The site on this acylphosphatase from Planctomycetota posed a mixed chemical problem. Small residues and a phenylalanine form a shallow, largely nonpolar patch on its helices and an adjoining loop, while glutamates and arginines lie around it. An antibody Fv has to cover the patch and accommodate the charges at the same time. All structures and binding effects described here were inferred by computation, and none was observed experimentally.

Target sequence: MQTCKHVHYRGRVQGVGFRMTTKRIAEGFAVTGYVRNLPDGGVEVVASGESGEVAAFLAAVSERMGSLIREQTMADVACDSFSSFEIRI

Starting Fv: VH: EVQLVESGGGLVQPGGSLRLSCAASGFTFSLGPMHWVRQAPGKGLEWVASIFPYKGKISYADSVKGRFTISADTSKNTAYLQMNSLRAEDTAVYYCARRQSYYDSSTGNPILVIYWGQGTLVTVSS VL: DIQMTQSPSSLSASVGDRVTITCRASQSIYHFLAWYQQKPGKAPKLLIYSTSTLQSGVPSRFSGSRSGTDFTLTISSLQPEDFATYYCQQYGPSLGWTFGQGTKVEIK

A model of the two together, with the target as the first chain:
């Protein structure tokens, strides 16, 4: 089943390699989307793919970066078309 | 139903070549990695090579780099292992395997299952 | 790259014993660890995946747990059919898999 998730990460998440680490993790899963720094100091991730792959990817991000994340909020979003998983400005 | 069927094993002399095939069904082939794992007689399991067609990634164990080539034909749902310059220590049962991710809606967690084929025997002997 | 150090290499136990086998990963592998049982002449049988999730049809006497990079397979009360060799395996996001060296569980 196709799923598309938006996650907003808050904490010590900018300037710590969060975006590069997230992109590297995404290389191991069949997901597309992006990771981006937000003006509020947070990071957002949009991930699209089969529901198992998206869940596995997001779990890996939370496990790897968990000590830096103070809180996160997740929502379903419209499935936009992405060709890859990239860092966005 | 997921199925993985290996073929192409047999007897070969040292320095020879073989090509193994892994025919796959029950999942979208290109959207996950395929793996080859071997087990020499009386020994443990050894990962050999992986291919992830969707991401265009390939990886090899150091023990086979330069001698083995993994490939995939997504139109045939088949992974291949071309084994060149074979040595006695390459004698093993060769398995193909596939990691598949599922979503458990009751827990909200991913479930990562690994499927295995039945194996094909490669014997390298003079 | 990722080493999986499994211990012990063998053990002797009696039916009814509690058996514990450990694997240590040389770096973080998240929850991506599996345990297999293998009997002579057979392909490996998946017992546990995602560290602690039992494969369908696997008896509840098998359990898995994690502390950091240390992973444990426990058989709470060993049965005659449990005499076999057990392997751990990492299967993290990178493509390379790594197996432990195996633990042979023998009749005492």
């Amino acid at each position: 089943m196709q799923t598309c998730k938006h996650v907003h990460y808050r904490g010590r998440v900018q300037g710590v390699g969060f975006r590069m680490t997230t992109k590297r993790i995404a290389e191991g899963f069949a997901v597309t989307g992006y990771v981006r720094n937000l003006p509020d100091g947070g990071v957002e991730v949009v991930a699209s793919g089969e529901s198992g792959e998206v869940a596995a990817f997001l779990a890996a991000v939370s496990e790897r970066m968990g000590s830096l994340i103070r809180e996160q909020t997740m929502a379903d979003v419209a499935c936009d078309s992405f060709s890859s998983f990239e860092i966005r400005i | 139903e997921v199925q993985l069927v290996e073929s192409g094993g047999g007897l070969v002399q040292p320095g020879g070549s073989l090509r193994l095939s892994c025919a796959a069904s029950g999942f979208t082939f290109s959207l996950g990695p395929m793996h080859w794992v071997r087990q020499a007689p009386g020994k443990g399991l050894e990962w050999v090579a992986s291919i992830f067609p969707y991401k265009g990634k390939i990886s090899y164990a150091d023990s086979v780099k330069g001698r083995f080539t993994i490939s995939a034909d997504t139109s045939k749902n088949t992974a291949y292992l071309q084994m060149n310059s074979l040595r006695a220590e390459d004698t093993a049962v060769y398995y193909c395997a596939r990691r598949q991710s599922y979503y458990d809606s009751s827990t909200g967690n991913p479930i990562l299952v690994i499927y295995w084929g039945q194996g094909t025997l490669v014997t390298v002997s003079s | 790259d990722i080493q999986m150090t499994q211990s012990p290499s063998s053990l002797s136990a009696s039916v009814g014993d509690r058996v514990t086998i450990t694997c240590r990963a040389s770096q973080s592998i998240y929850h991506f660890l599996a345990w297999y049982q293998q009997k002579p002449g057979k392909a490996p049988k998946l017992l546990i995946y995602s560290t602690s999730t039992l494969q369908s049809g696997v008896p509840s006497r098998f359990s898995g747990s994690r502390s950091g990079t240390d992973f444990t397979l426990t058989i709470s009360s060993l049965q005659p059919e449990d005499f076999a060799t057990y392997y751990c395996q990492q299967y993290g996001p990178s493509l390379g898999w790594t197996f432990g060296q195996g633990t042979k569980v023998e009749i005492k």

HC and LC denote the antibody's heavy and light chains, each numbered sequentially from its first residue. At the start, HC CDR-H2 lay over the target's G28, F29 and A30, CDR-H3 ran along the helix carrying target E53, and the LC reached target F29, A60 and E63. Each round mutated the best design so far and was compared with it.

Round 1 made HC S101->A in CDR-H3. The serine had rested against target G52 and E53 and formed a hydrogen bond to E53. Predicted affinity increased, and the mutation was carried forward. Alanine kept the contact with both residues without the hydrogen bond, while HC R99 lost its packing against target F29. A hydroxyl must shed water to enter an interface, and this one may not have repaid that cost. A methyl group probably suited the close approach to the helix better.

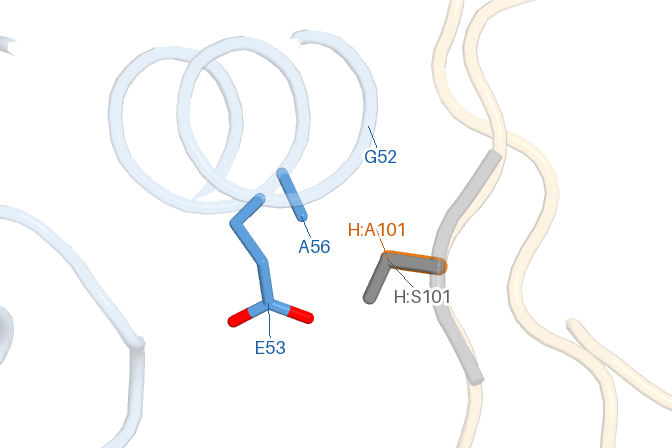
HC S101->A beside target G52, E53 and A56, with the old side chain in gray, the new one in orange and target residues in blue. Here and below, any dashes link polar atoms that lie close in one sampled model; the text follows the consensus of the predictions, so the two can differ.

Round 2 combined HC Y54->F/LC S94->N. The CDR-H2 tyrosine had lain against target A30 and T32, and the CDR-L3 serine had no stable contact with the target. Computed binding went up, and both mutations were kept. Phenylalanine covered the same residues as tyrosine, and asparagine also stayed clear of the target. The contacts did not explain the gain, and it could not be assigned to either mutation.

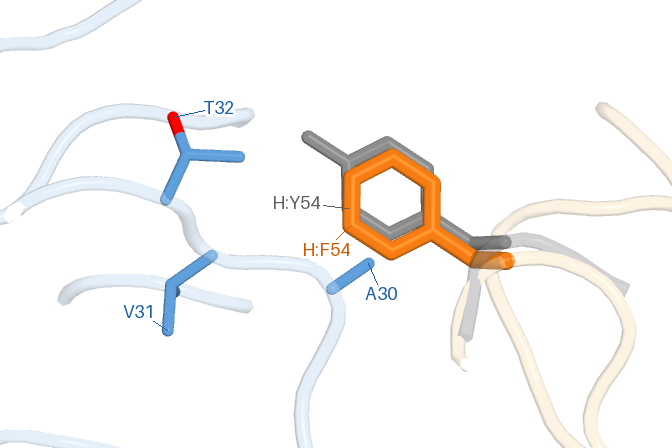
HC Y54->F with target A30, V31 and T32.

Round 3 tested LC H31->S in CDR-L1, where the histidine only grazed target E63. Predicted affinity was essentially unchanged, so histidine stayed. Serine made the same marginal contact, suggesting that this side chain contributed little in the pose held at that stage.

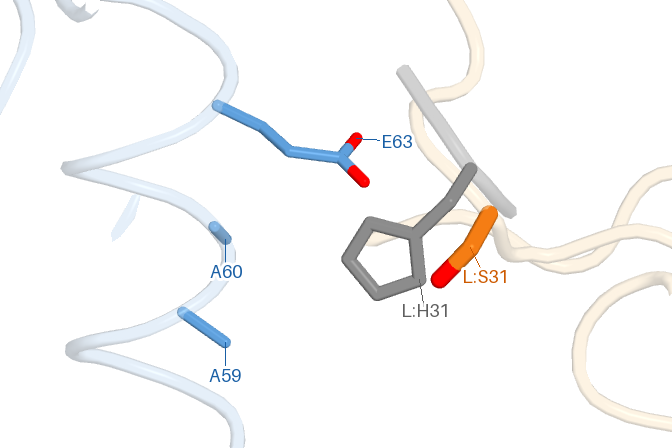
LC H31->S near target A59, A60 and E63.

In round 4, LC Y30->G removed a CDR-L1 side chain that had packed against target E63 and R64 and hydrogen-bonded to R64. By the model, the variant was about as likely to bind as before, and it was not adopted. Glycine kept only a faint contact with E63. The tyrosine's interactions may have been worth less than they looked, since long charged side chains on a protein surface are mobile and already well solvated.

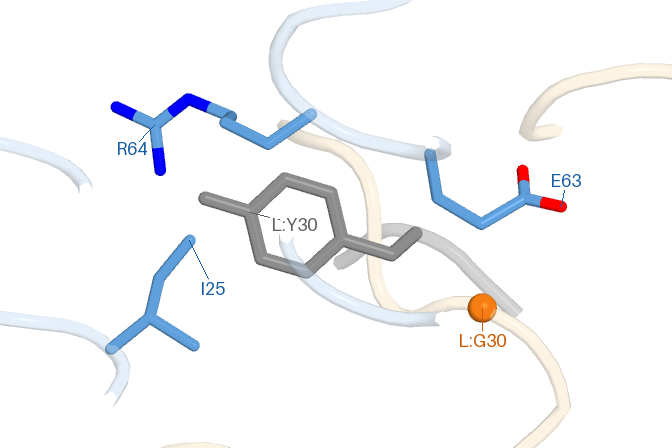
LC Y30->G with target I25, E63 and R64.

Round 5 introduced LC N94->V at a position with no persistent target contact. Computed binding held level, and asparagine was retained. Valine did not engage the target either, which probably explains why a polar and a nonpolar side chain were interchangeable here.

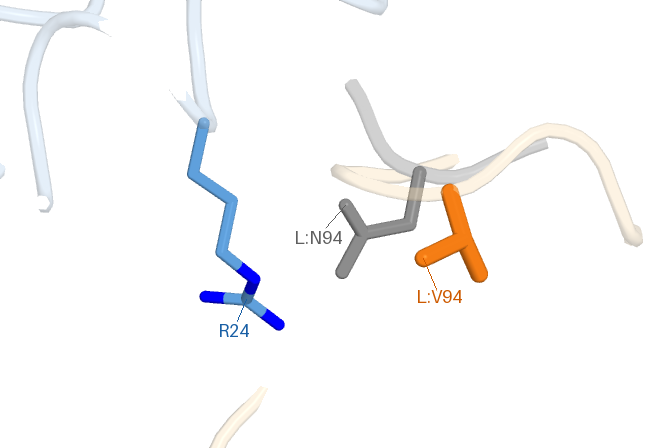
LC N94->V and target R24.

Round 6 paired HC L31->V/LC F32->W. The CDR-H1 leucine had touched target A30 and E50, and the CDR-L1 phenylalanine had sat on target A60. There was no appreciable change in predicted affinity, and neither mutation was kept. The shorter valine reached only A30, and tryptophan leaned on target F29 in place of A60. HC T28 gained a hydrogen bond to target E50, while HC K57 lost a salt bridge to target E27. Gains and losses may have roughly cancelled.

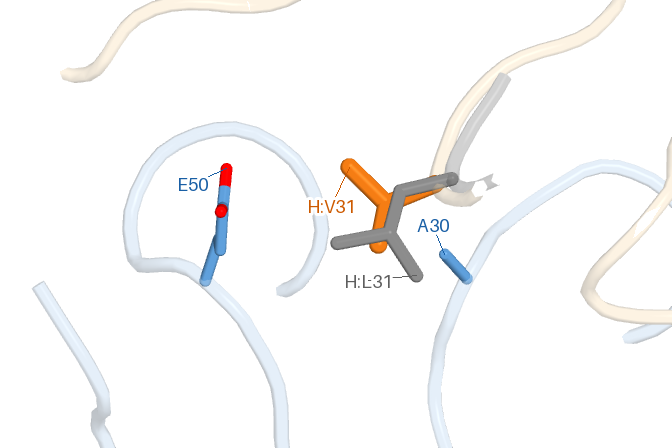
HC L31->V beside target A30 and E50.

Round 7 made HC F52->L in CDR-H2, where the ring had spanned target G28, F29 and A30. Computed binding stayed about the same, and phenylalanine remained. Leucine held F29 and A30 but not G28. The HC also gave up some packing at target E27, A30 and E53, while the LC picked up contacts with target A59, A60 and R64. A sizeable aliphatic group seemed able to stand in for the ring, perhaps helped by this redistribution.

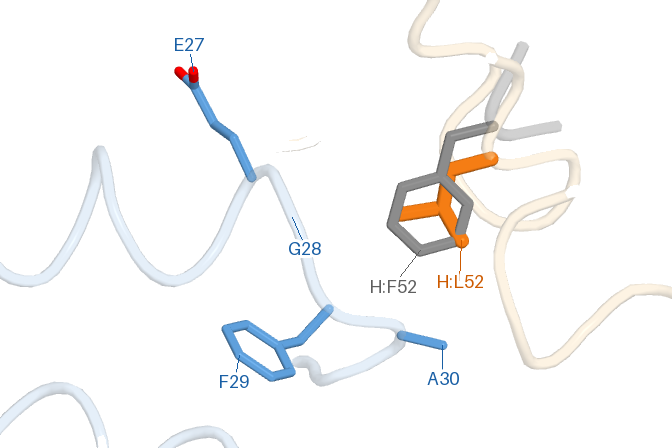
HC F52->L with target E27, G28, F29 and A30.

Round 8 brought together HC L31->F/HC F54->L. The leucine had contacted target A30 and E50, and the phenylalanine target A30 and T32. Predicted affinity decreased, and the pair was dropped. The new HC F31 touched only E50, and HC L54 made no lasting contact, so neither covered A30. LC Y30 also left target R64 for A59, and LC S28 gained a hydrogen bond to target E63. Lost nonpolar packing around A30 was a plausible cause, though the two mutations were not separated.

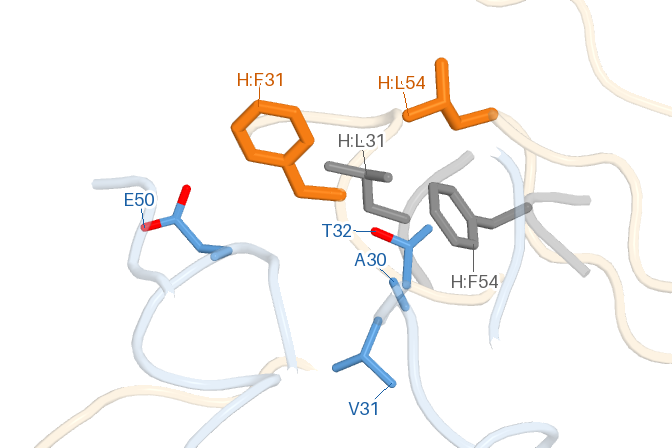
HC L31->F/HC F54->L with target A30, V31, T32 and E50.

Round 9 tested LC G92->D in CDR-L3. The glycine had no regular contact with the target. The model found this variant more likely to bind, and it became the best design so far. Aspartate did not contact the target either, but the pose shifted. HC K55 gained a hydrogen bond to the backbone of target E27 and packed against F29, and HC R99 settled against target A56. In exchange, HC L31, F52 and F54 lost their contacts with target A30, G28 and T32, respectively. The effect was presumably indirect. Replacing glycine restricts the backbone, which may have reshaped the loop and changed how the Fv sat.

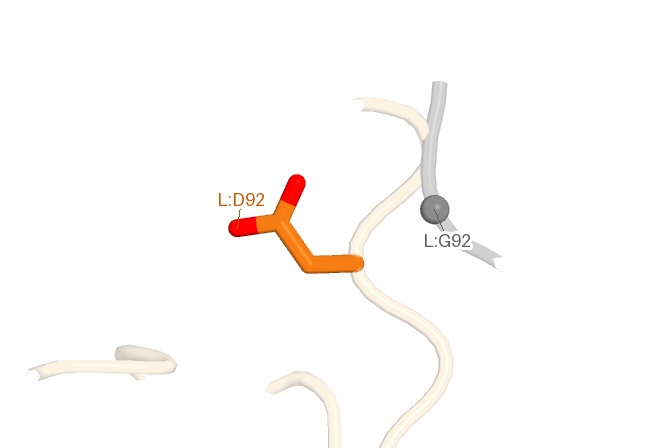
LC G92->D, with no target residue close enough to be drawn.

Round 10 combined HC F54->I/LC F32->S. The HC ring had rested on target A30, and the LC ring now lay across target A60, E63 and R64. Computed binding went down sharply, and both mutations were discarded. Isoleucine only brushed A30, and serine replaced the broad packing with a hydrogen bond to E63. New contacts from HC R99 to target F29 and from LC N94 to the backbone of target R24 did not compensate. Losing flat nonpolar surface on both sides of the interface probably did the damage, in unknown proportions.

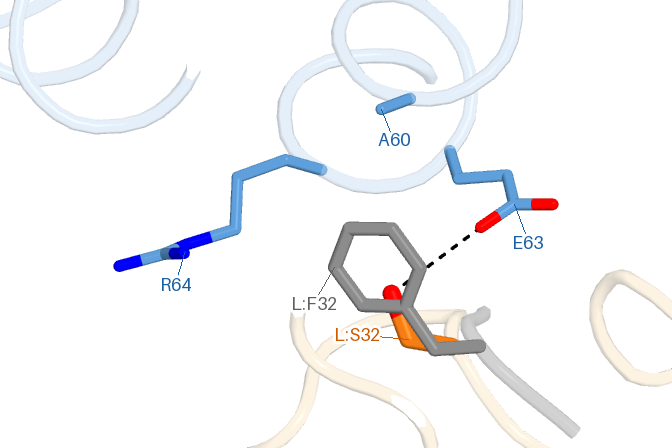
LC F32->S with target A60, E63 and R64.

Round 11 made HC A101->E. In the current pose, the alanine sat against target A55 and A56. Predicted affinity fell by a large margin, so alanine stayed. Glutamate lay against target G52, E53 and A56, and the pose moved. The HC K55 and R99 contacts gained in round 9 disappeared, and those lost in that round returned. A larger, negatively charged side chain beside E53 probably brought both crowding and repulsion. Together with the serine result, this pointed to a preference for a small nonpolar residue.

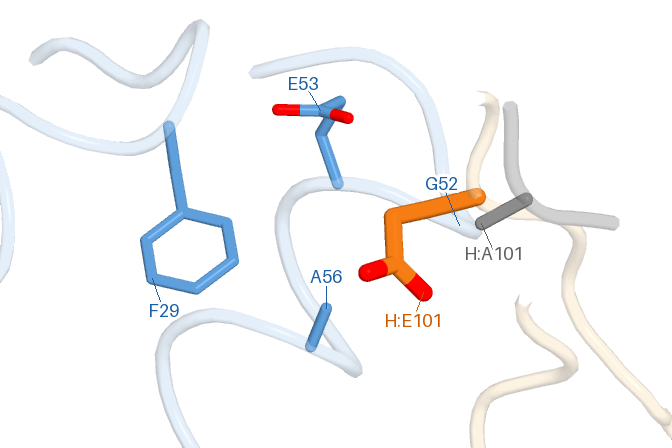
HC A101->E with target F29, G52, E53 and A56, the old binder laid onto the new pose.

In round 12, HC R99->P replaced a CDR-H3 arginine that formed a salt bridge with target E53 and packed against A56. The variant was less likely to bind, by the model, and was set aside. Proline made no steady contact with the target. HC L31 came against E53, and HC F52 lost target F29. Leaving E53 without its positive partner was the likely cost, although proline may also have distorted the loop.

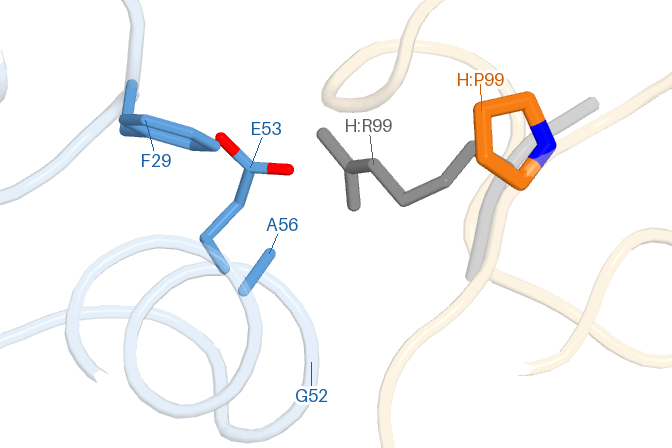
HC R99->P with target F29, G52, E53 and A56.

Round 13 paired HC R99->W/LC H31->K. The arginine had engaged target E53 and A56. The histidine, in this pose, packed against target E63 and shared a backbone-to-backbone hydrogen bond with it. Computed binding went down, and neither mutation was carried forward. Lysine preserved both interactions with E63, whereas tryptophan failed to engage the target. This suggested that the missing arginine was again responsible, though a contribution from lysine could not be excluded.

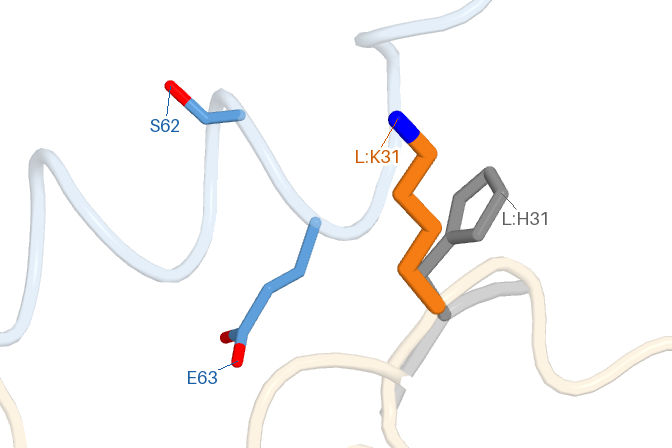
LC H31->K beside target S62 and E63.

Round 14 introduced HC G32->F/LC P93->F. The CDR-H1 glycine had made only glancing contact with target E53, and the CDR-L3 proline had rested on target F29. A large decrease in predicted affinity followed, and the pair was rejected. HC F32 packed against E53, and LC F93 spread over target G28, F29 and A60, but the pose shifted. HC K55 lost F29 and moved its hydrogen bond from the backbone of target E27 to that of A26. HC L31 left target E50, while HC F52 and F54 regained target G28 and T32. One or both rings may have been too bulky for the existing fit, despite the extra surface they touched.

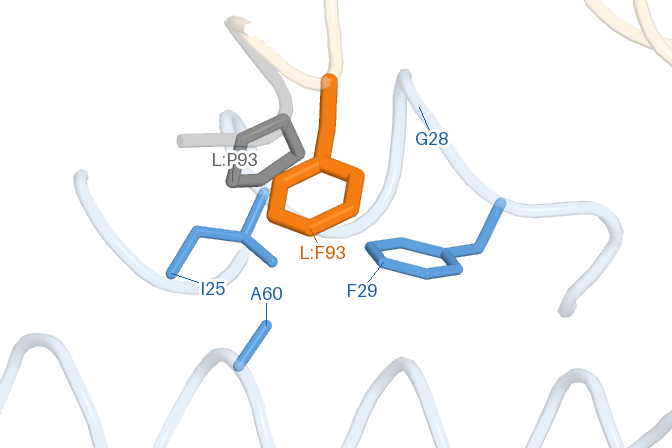
LC P93->F with target I25, G28, F29 and A60.

Round 15 tested LC H31->Y, changing the residue that packed against target E63 and hydrogen-bonded to its backbone. Predicted affinity decreased, and histidine was kept. Tyrosine had no stable target contact, so even the backbone bond was gone. Because lysine had preserved that bond, histidine itself did not appear necessary for it. The larger ring may have pushed this part of CDR-L1 out of position.

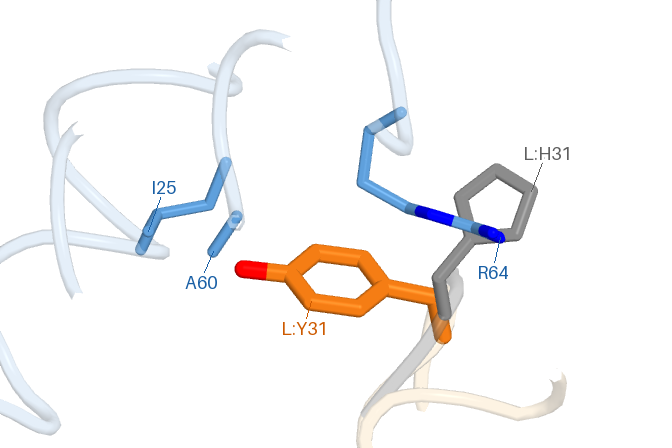
LC H31->Y with target I25, A60 and R64, the old binder laid onto the new pose.

Round 16 made HC F54->Y, restoring the starting residue where phenylalanine lay on target A30. Computed binding was about level, and phenylalanine stayed. Tyrosine packed on A30 as well. HC R99 gained contact with target F29, and HC K55 lost its hydrogen bond to the E27 backbone. In this background the hydroxyl seemed to matter little, leaving the cause of the round 2 gain unresolved.

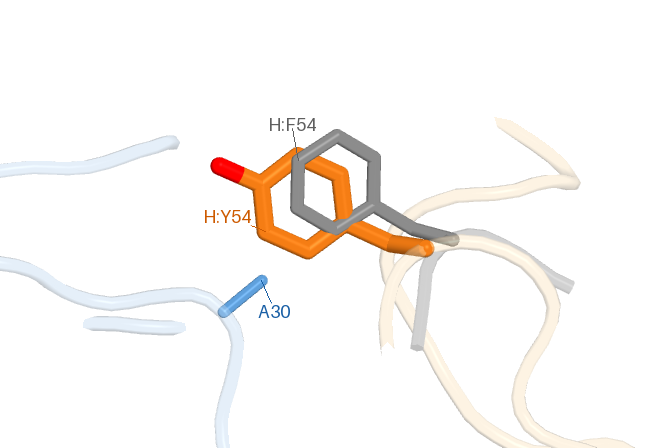
HC F54->Y beside target A30.

The best design overall was the one from round 9, carrying HC Y54->F/HC S101->A/LC G92->D/LC S94->N. Its predicted affinity was far higher than that of the starting Fv, and its interface was modelled with confidence.

Final Fv: VH: EVQLVESGGGLVQPGGSLRLSCAASGFTFSLGPMHWVRQAPGKGLEWVASIFPFKGKISYADSVKGRFTISADTSKNTAYLQMNSLRAEDTAVYYCARRQAYYDSSTGNPILVIYWGQGTLVTVSS VL: DIQMTQSPSSLSASVGDRVTITCRASQSIYHFLAWYQQKPGKAPKLLIYSTSTLQSGVPSRFSGSRSGTDFTLTISSLQPEDFATYYCQQYDPNLGWTFGQGTKVEIK

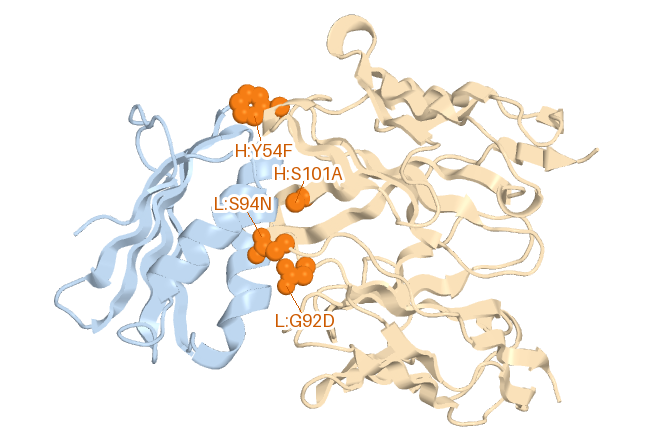
The whole final complex, with the target in pale blue, the binder in pale orange and side chains that differ from the start as orange spheres.

Along the target's E53 helix, the predictions favored a positive partner for E53, supplied by HC R99, and a small nonpolar residue at HC 101 against target A55 and A56. HC Y103, P110 and L112 extended the packing over target K5, A55, L58, A59 and M74, but were never varied. At the target's F29 and A30, the predictions favored hydrophobic cover: phenylalanine or leucine at HC 52, and either phenylalanine or tyrosine at HC 54. HC K55 and LC P93 also lay against F29 in the final model.

Around target A60, E63 and R64, the favored arrangement had an aromatic residue at LC 32 and a residue at LC 31 that allowed the backbone bond to E63, with LC S50 and Y91 also hydrogen-bonding to that glutamate. Aspartate was preferred to glycine at LC 92, apparently through its effect on the pose. The predictions argued against glutamate at HC 101, loss of HC R99 and tyrosine at LC 31. On the evidence of paired mutations only, they also disfavored aliphatic residues at HC 54, serine at LC 32 and bulky rings at HC 32 and LC 93.